# Side-chain swaps in a minibinder against an HPF/RaiA family protein

An exposed β-strand beside a charged helix poses a mixed chemical problem: a binder must satisfy backbone hydrogen-bonding groups, cover nonpolar side chains and accommodate nearby charges. The site studied here, on an HPF/RaiA family ribosome-associated protein from Planctomycetia, was of this kind.

Target sequence: MMWTLKRGRGCAGADLVEHVDRRLHFALARFSARIARVTVFLDDVNGPRGGVDKVCRIVVRLRNGGDVVATVEDVDWVAAVDRATTRIGHSVGREVARTRTVRGGPWDIRGADVGGAAGRR

Starting 88-residue minibinder: PEVYIISENTRITYVDSSPSGGFSPGTRLFLAEVNGREYPLYVRRESENRWRIFVEDDDVVHAFSVTADNLEEALRRAALTVERALAQ

Here is the predicted structure of the unmutated complex.
Amino acid sequence: MMWTLKRGRGCAGADLVEHVDRRLHFALARFSARIARVTVFLDDVNGPRGGVDKVCRIVVRLRNGGDVVATVEDVDWVAAVDRATTRIGHSVGREVARTRTVRGGPWDIRGADVGGAAGRR
Amino acid sequence: PEVYIISENTRITYVDSSPSGGFSPGTRLFLAEVNGREYPLYVRRESENRWRIFVEDDDVVHAFSVTADNLEEALRRAALTVERALAQ
């Protein structure tokens, strides 16, 4: 699975690249055929002083539709990545399931098809 | 140091077998020169014929896999991927 990391201010974590790679694989590998692009943004708005200031945002562009986005803030880079990748995995799963159901055919008018083919009335 | 000539405008030079910066011990560092610009290229073998590639371009890192039977083929395919990305 191909993905891109964009690093902002204060993001010097060498461990982050392979950690993000492993987490994205775990969260998204089963959807890889439906994913066109994954972009991860890491930014540290407070710098070395700490606090809740590490931001991880993940954008997944699906091949057949729009973007799925997760954004997490945490005091710790690894925690921010872990929570963001978990969230994006669930969000992509919901979107994939939703698009399959919408394309599922004439049952958009559920219940209406059961007893009546055409022309009744 | 090993040098791999990929095309007229692309060559890859071996740099280090154990780069620092959070990459696993099996990761090797190369320098890909494409159209006169240099890009750090981190290469790790994942399985018999699958290779994981990380390419640095300033603050941006691109990660992808290539299929190759050996390192030279993996580097050649990685370089082609970089060339295509830069052409856009």

All structures and binding changes were computed predictions of each variant's interface, and none was measured.

In the starting model, binder residues 59–64 ran alongside the target strand from Met2 to Arg7. Binder Phe23, Ser24, Arg44, Arg52 and Phe54 met the target helix around Val17, Glu18 and Asp21. Each step applied swaps to the parent, meaning the best design up to that point.

## 1. V61L/A63G

Both swaps lay in the binder's pairing strand. Val61 made backbone hydrogen bonding to target Leu5 and packed against Leu5 and Val17, while Ala63 paired with and rested against target Trp3. Predicted affinity decreased sharply, and the parent was kept. The variant had no reliable binding pose, so the effects of enlarging one side chain and removing the other could not be separated.

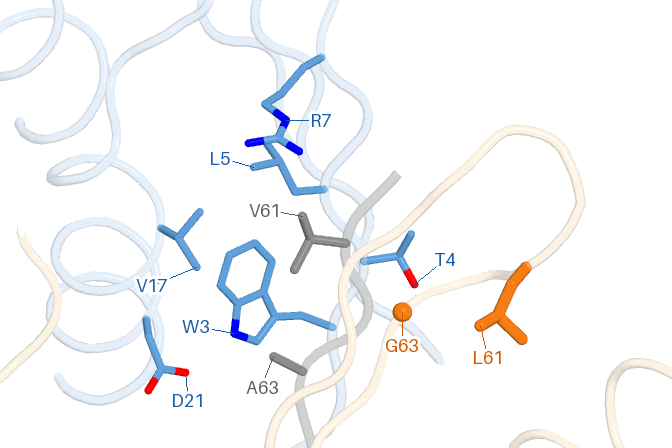
V61L/A63G, overlaid on the parent's pose near target Trp3, Leu5 and Val17, with old side chains gray, new ones orange and target residues blue. The close-ups each come from a single predicted structure, whose polar contacts are dashed; only those that persist from model to model count as bonds in the text.

## 2. A63P

Proline replaced Ala63, the backbone partner of target Trp3. This was predicted to weaken binding severely and was discarded. No dependable complex emerged. Proline lacks an amide hydrogen and fits poorly within β-strands, so it probably disrupted the pairing.

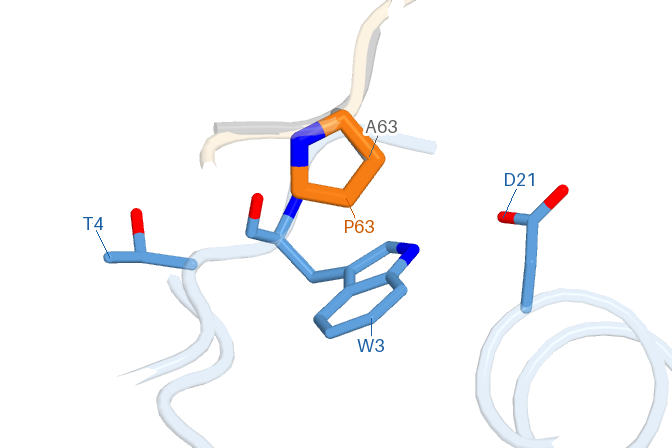
A63P, overlaid on the parent's pose near target Trp3 and Thr4.

## 3. F54H/F64A

Phe54, on the binder's adjacent strand, lay against target Val17, Glu18 and Asp21, and Phe64 covered target Met2. The pair was expected to reduce affinity greatly and was dropped. The binder could not be placed with confidence. Both swaps removed nonpolar surface, a plausible cause, though either could have dominated.

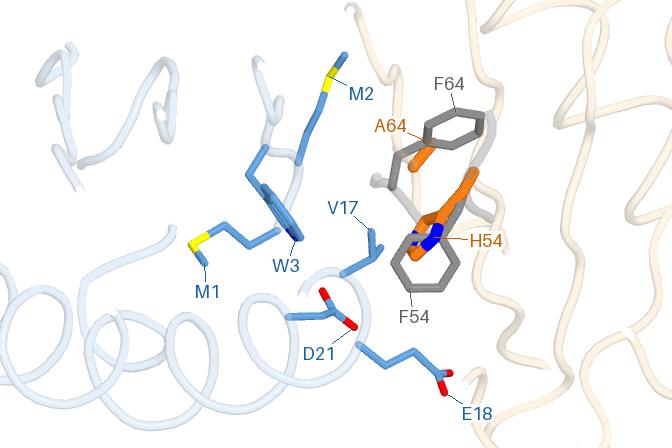
F54H/F64A, overlaid on the parent's pose near target Met2, Val17, Glu18 and Asp21.

## 4. D59N

Asp59, in the loop leading into the pairing strand, touched target Arg7 and was hydrogen-bonded to it backbone to backbone. The swap was predicted to strengthen binding, and the variant became the parent. Asn59 kept those contacts and added a side-chain hydrogen bond to the Arg7 backbone. An amide can donate to a backbone carbonyl whereas a charged carboxylate cannot, which likely explained the gain.

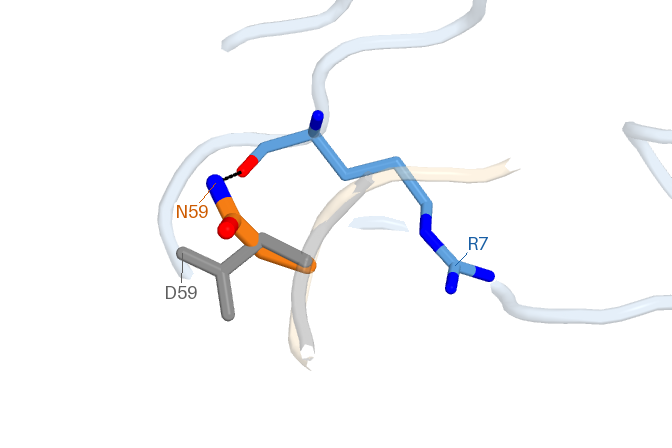
D59N beside target Arg7.

## 5. R44L/A63T

Arg44, on a binder strand, formed a salt bridge with target Glu18, and Ala63 sat against target Trp3. Together the swaps were predicted to be very harmful, leaving the parent in place. The pose was uncertain. Leucine could not supply the salt bridge, and branched threonine may have crowded Trp3.

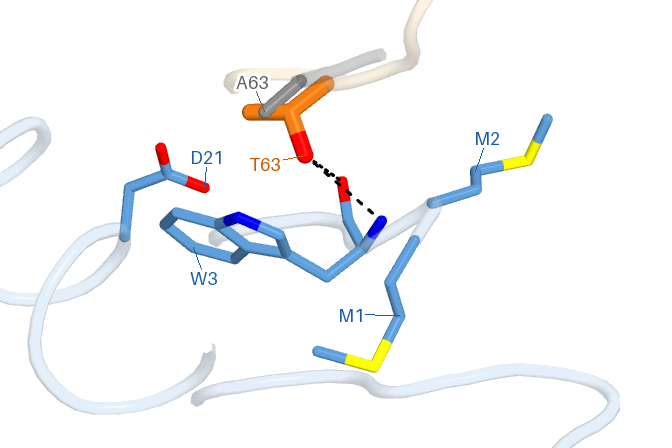
A63T near target Met2, Trp3 and Asp21.

## 6. E56M/V61M

Glu56, on the same strand as Phe54, formed a salt bridge with target Arg7, while Val61 packed against target Leu5 and Val17. Predicted affinity decreased steeply, and neither swap was retained. Met61 kept valine's contacts and reached target Trp3, but Met56 only grazed Arg7. Binder Phe54 also lost its packing on Glu18, and Asn59 its packing on Arg7. The missing charge pair and the added bulk may both have contributed.

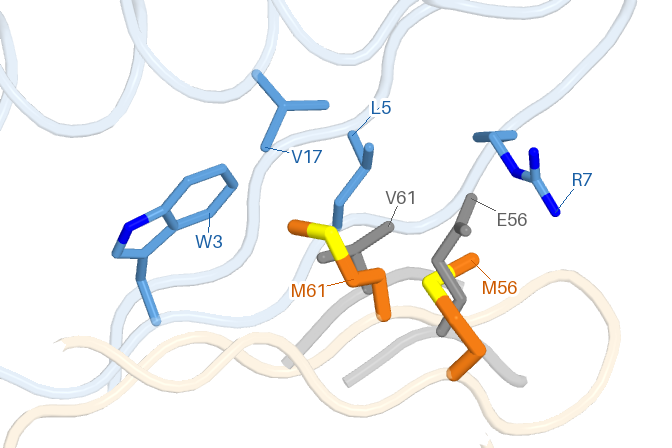
E56M/V61M among target Trp3, Leu5, Arg7 and Val17.

## 7. F54L/V61I

Phe54 spanned target Val17, Glu18 and Asp21, and Val61 shared Val17 with it. These swaps were predicted to diminish binding greatly and were set aside. Ile61 added contact with target Arg7, and binder Asp58 gained a backbone hydrogen bond to that residue. Leu54, however, scarcely reached Val17, suggesting that leucine could not cover the helix as the flat ring had.

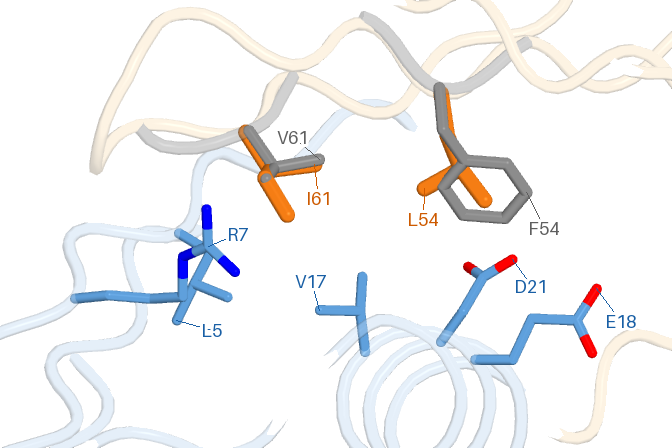
F54L/V61I near target Leu5, Arg7, Val17, Glu18 and Asp21.

## 8. F54E/N59I

Phe54 covered the target helix, and Asn59 bonded to the backbone of target Arg7. A large decrease in predicted affinity followed, so the parent stood. No credible pose was obtained. Glutamate would have put negative charge beside target Glu18 and Asp21, and isoleucine had no side-chain donor for Arg7.

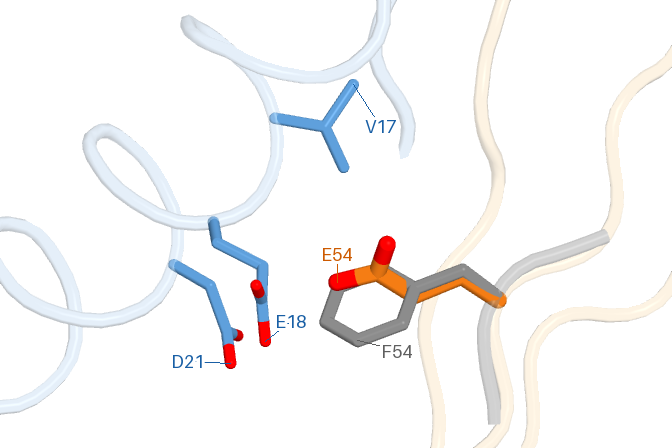
F54E, overlaid on the parent's pose near target Val17, Glu18 and Asp21.

## 9. N59D/A63W

Asn59, bonded to target Arg7, reverted to aspartate, and Ala63, beside target Trp3, became tryptophan. The combination was expected to reduce affinity drastically and was rejected. It gave no trustworthy complex. The reversion undid step 4, but the starting design had docked with Asp59, so the bulky indole was the likelier reason the pose was lost.

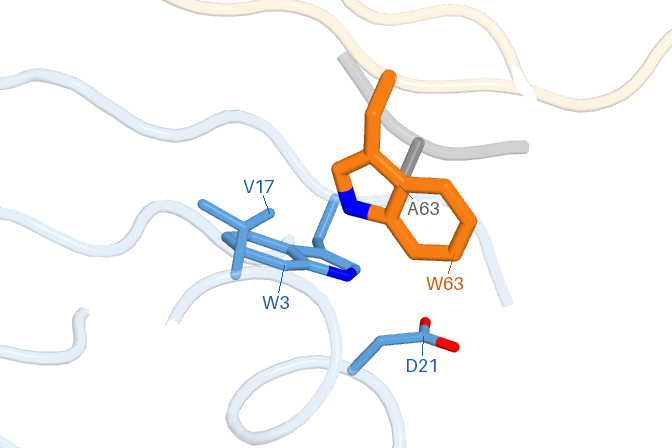
A63W near target Trp3, Val17 and Asp21.

## 10. V61L

Val61, against target Leu5 and Val17, was swapped alone. Leucine was predicted to weaken binding and was not adopted. It preserved valine's contacts, but binder Phe54 lost its packing on target Glu18, while binder Gly21 gained backbone hydrogen bonding with target Ala14. The longer side chain may have shifted the binder along the helix.

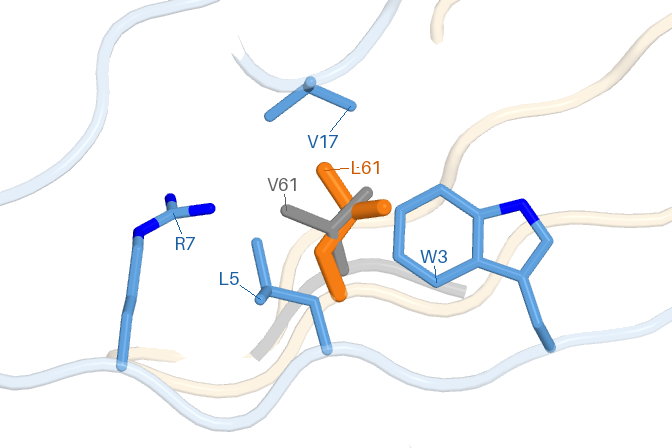
V61L among target Trp3, Leu5, Arg7 and Val17.

## 11. S24K/A63G

Ser24, in a binder loop, hydrogen-bonded to target Glu18 through both backbone and side chain, and Ala63 paired with and packed against target Trp3. The swaps were expected to enhance affinity, and both entered the parent.

Lys24 kept the backbone bond and lay against Glu18, while Gly63 kept only the strand pairing. Binder Phe54 now reached Trp3, and the backbones of Asp58 and Asn59 gained bonds to target Arg7. Binder Arg52 lost its bond to target Met1, and Val61 its packing on Leu5. Removing the methyl group may have let Trp3 settle against Phe54, and lysine suited the acidic helix, but neither swap was tested alone.

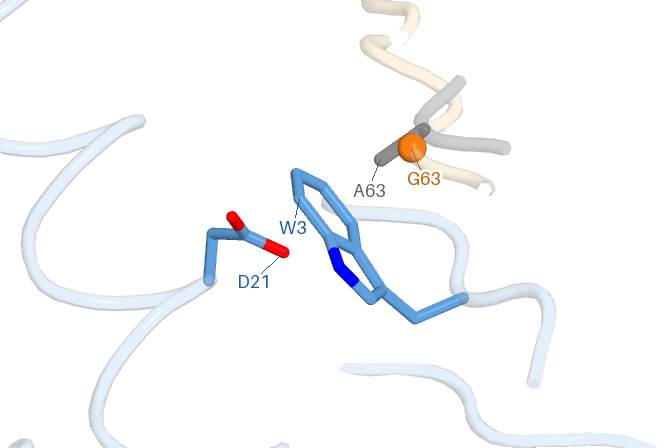
A63G near target Trp3 and Asp21.

## 12. V61F/G63Y

Val61 now packed against target Trp3 and Val17, and Gly63 paired with the Trp3 backbone. Aromatic rings at both positions were predicted to be highly harmful and were not kept. The model found no convincing pose, probably because the rings overfilled the space around Trp3.

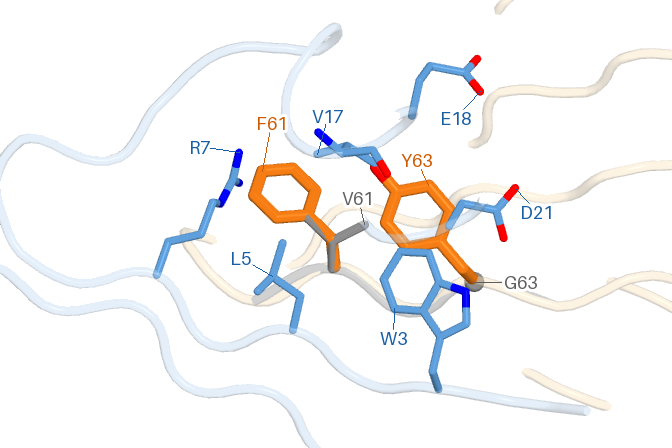
V61F/G63Y, overlaid on the parent's pose near target Trp3, Leu5 and Val17.

## 13. T10I/R52K

Thr10, on a binder strand, had no persistent target contact, while Arg52 formed a salt bridge with target Asp21. Predicted affinity increased, and both swaps were carried forward. Lys52 kept the bridge and also packed against Asp21, and Ala85 in the binder's helix gained contact with target Met2. Lysine may have fitted more closely, although an indirect effect of Ile10, still without steady target contact, could not be excluded.

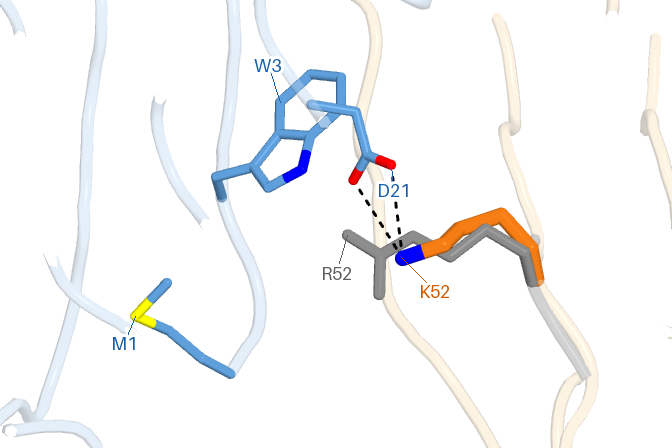
R52K near target Met1, Trp3 and Asp21.

## 14. R44Q

Glutamine replaced Arg44, the salt-bridge partner of target Glu18. The swap was predicted to diminish binding, and arginine stayed. Gln44 still hydrogen-bonded to Glu18, and binder Gly21 gained backbone bonding with target Ala14. These neutral contacts apparently did not make up for the charge pair.

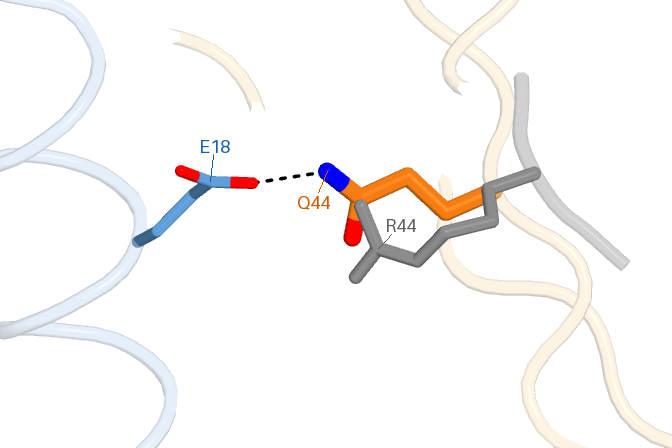
R44Q beside target Glu18.

## 15. P1N/V61L

Pro1, at the binder's N-terminus, made no lasting target contact, and Val61 lay against target Trp3 and Val17. The pair was expected to reduce affinity and was discarded. Asn1 likewise made no lasting contact, and Leu61 retained valine's partners. However, target Arg7 lost its salt bridge with binder Glu56, its bond to Asp58 and its backbone pairing with Asn59. As in step 10, leucine seemed to disturb contacts beyond its own.

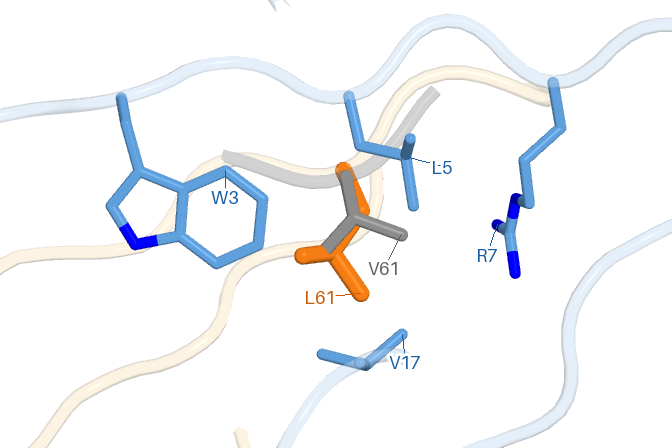
V61L near target Trp3, Leu5, Arg7 and Val17.

## 16. E56D/A85Q

Glu56 formed a salt bridge with target Arg7, and Ala85 touched target Met2. Predicted affinity decreased, so the parent was unchanged. Asp56 and Gln85 both maintained those contacts, yet binder Asn59 lost hydrogen bonds to Arg7 and binder Val60 lost its packing on target Lys6. The shorter acid may have pulled Arg7 out of position, though glutamine's share was unknown.

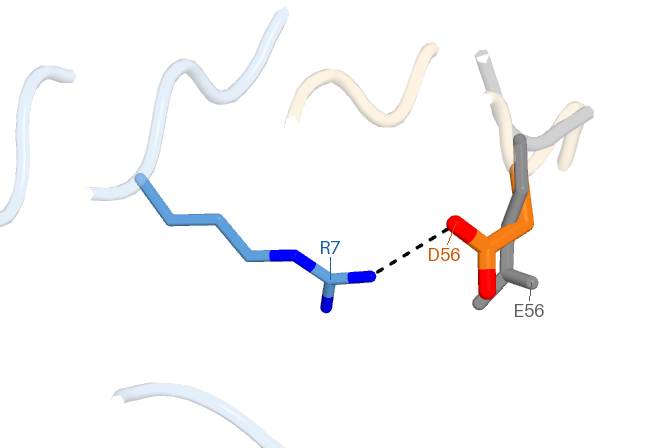
E56D beside target Arg7.

## 17. V61L/A85E

Val61 contacted target Trp3 and Val17, and Ala85 contacted target Met2. These swaps were predicted to weaken binding substantially and were dropped. Both new residues kept the same partners, but target Arg7 lost the Glu56 salt bridge and bonds from the Asp58 and Asn59 backbones. The drop exceeded that in step 15, perhaps because Glu85 placed a charge against nonpolar Met2.

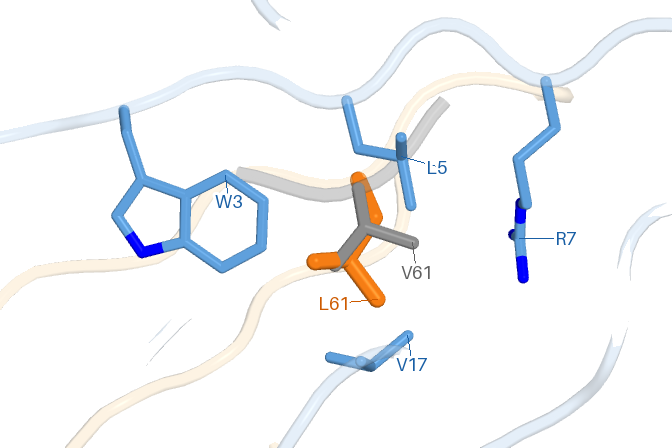
V61L near target Trp3, Leu5, Arg7 and Val17.

## 18. F23E/N59D

Phe23, in a binder loop, packed against target Ala14 and Glu18, while Asn59 held target Arg7 through backbone and side chain. The variant was predicted to diminish binding and was not kept. Glu23 touched only Ala14, possibly repelled by Glu18. Asp59 kept its backbone bonds but lost the side-chain bond and packing, consistent with step 4, and the Glu56 salt bridge to Arg7 also disappeared.

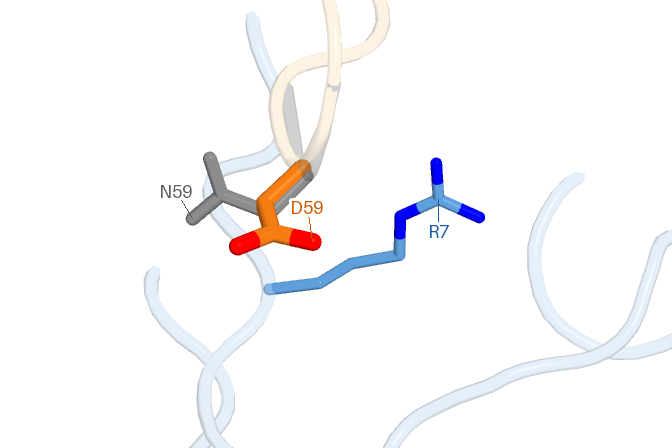
N59D beside target Arg7.

## The best design and what the site favors

The best design arose in step 13 and carried T10I/S24K/R52K/D59N/A63G. It had a confidently modelled interface and was predicted to bind far more strongly than the starting design.

Final sequence: PEVYIISENIRITYVDSSPSGGFKPGTRLFLAEVNGREYPLYVRRESENRWKIFVEDDNVVHGFSVTADNLEEALRRAALTVERALAQ

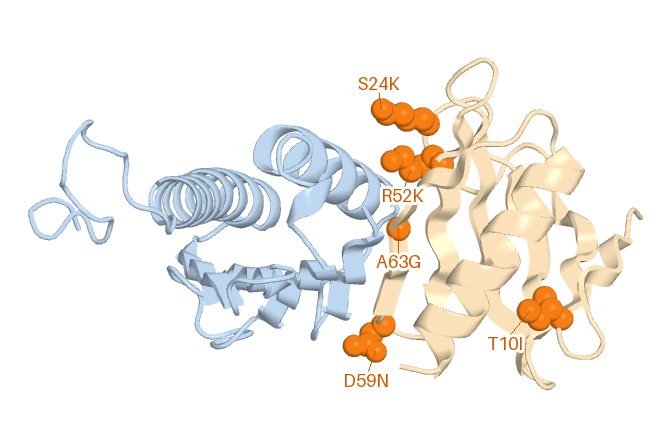
The whole final complex, with the target pale blue, the binder pale orange and side chains that differ from the start shown as orange spheres.

The predictions favored backbone pairing of binder positions 59, 61 and 63 with target Arg7, Leu5 and Trp3, with small side chains at the core. Valine suited position 61, and every variant with a larger residue there had lower predicted affinity. Position 63 accommodated alanine or glycine, whereas variants with proline, threonine or an aromatic ring lost their pose.

Around target Arg7, the favored residues were Asn59, donating to the backbone, and Glu56, pairing with the charge. Along the target helix, the predictions favored positive charge at binder positions 44 and 52, opposite Glu18 and Asp21, and an aromatic Phe54 spanning Trp3 and Val17. Phe23 and Lys24 packed against target Glu18, and Phe64 and Ala85 covered target Met2, although none of these, nor Phe54, was varied alone.

The changes to avoid, by these predictions, were added bulk at 61 or 63, loss of the ring at 54, removal of the salt bridges, acidic residues facing the acidic helix and, more tentatively, polar side chains against target Met2.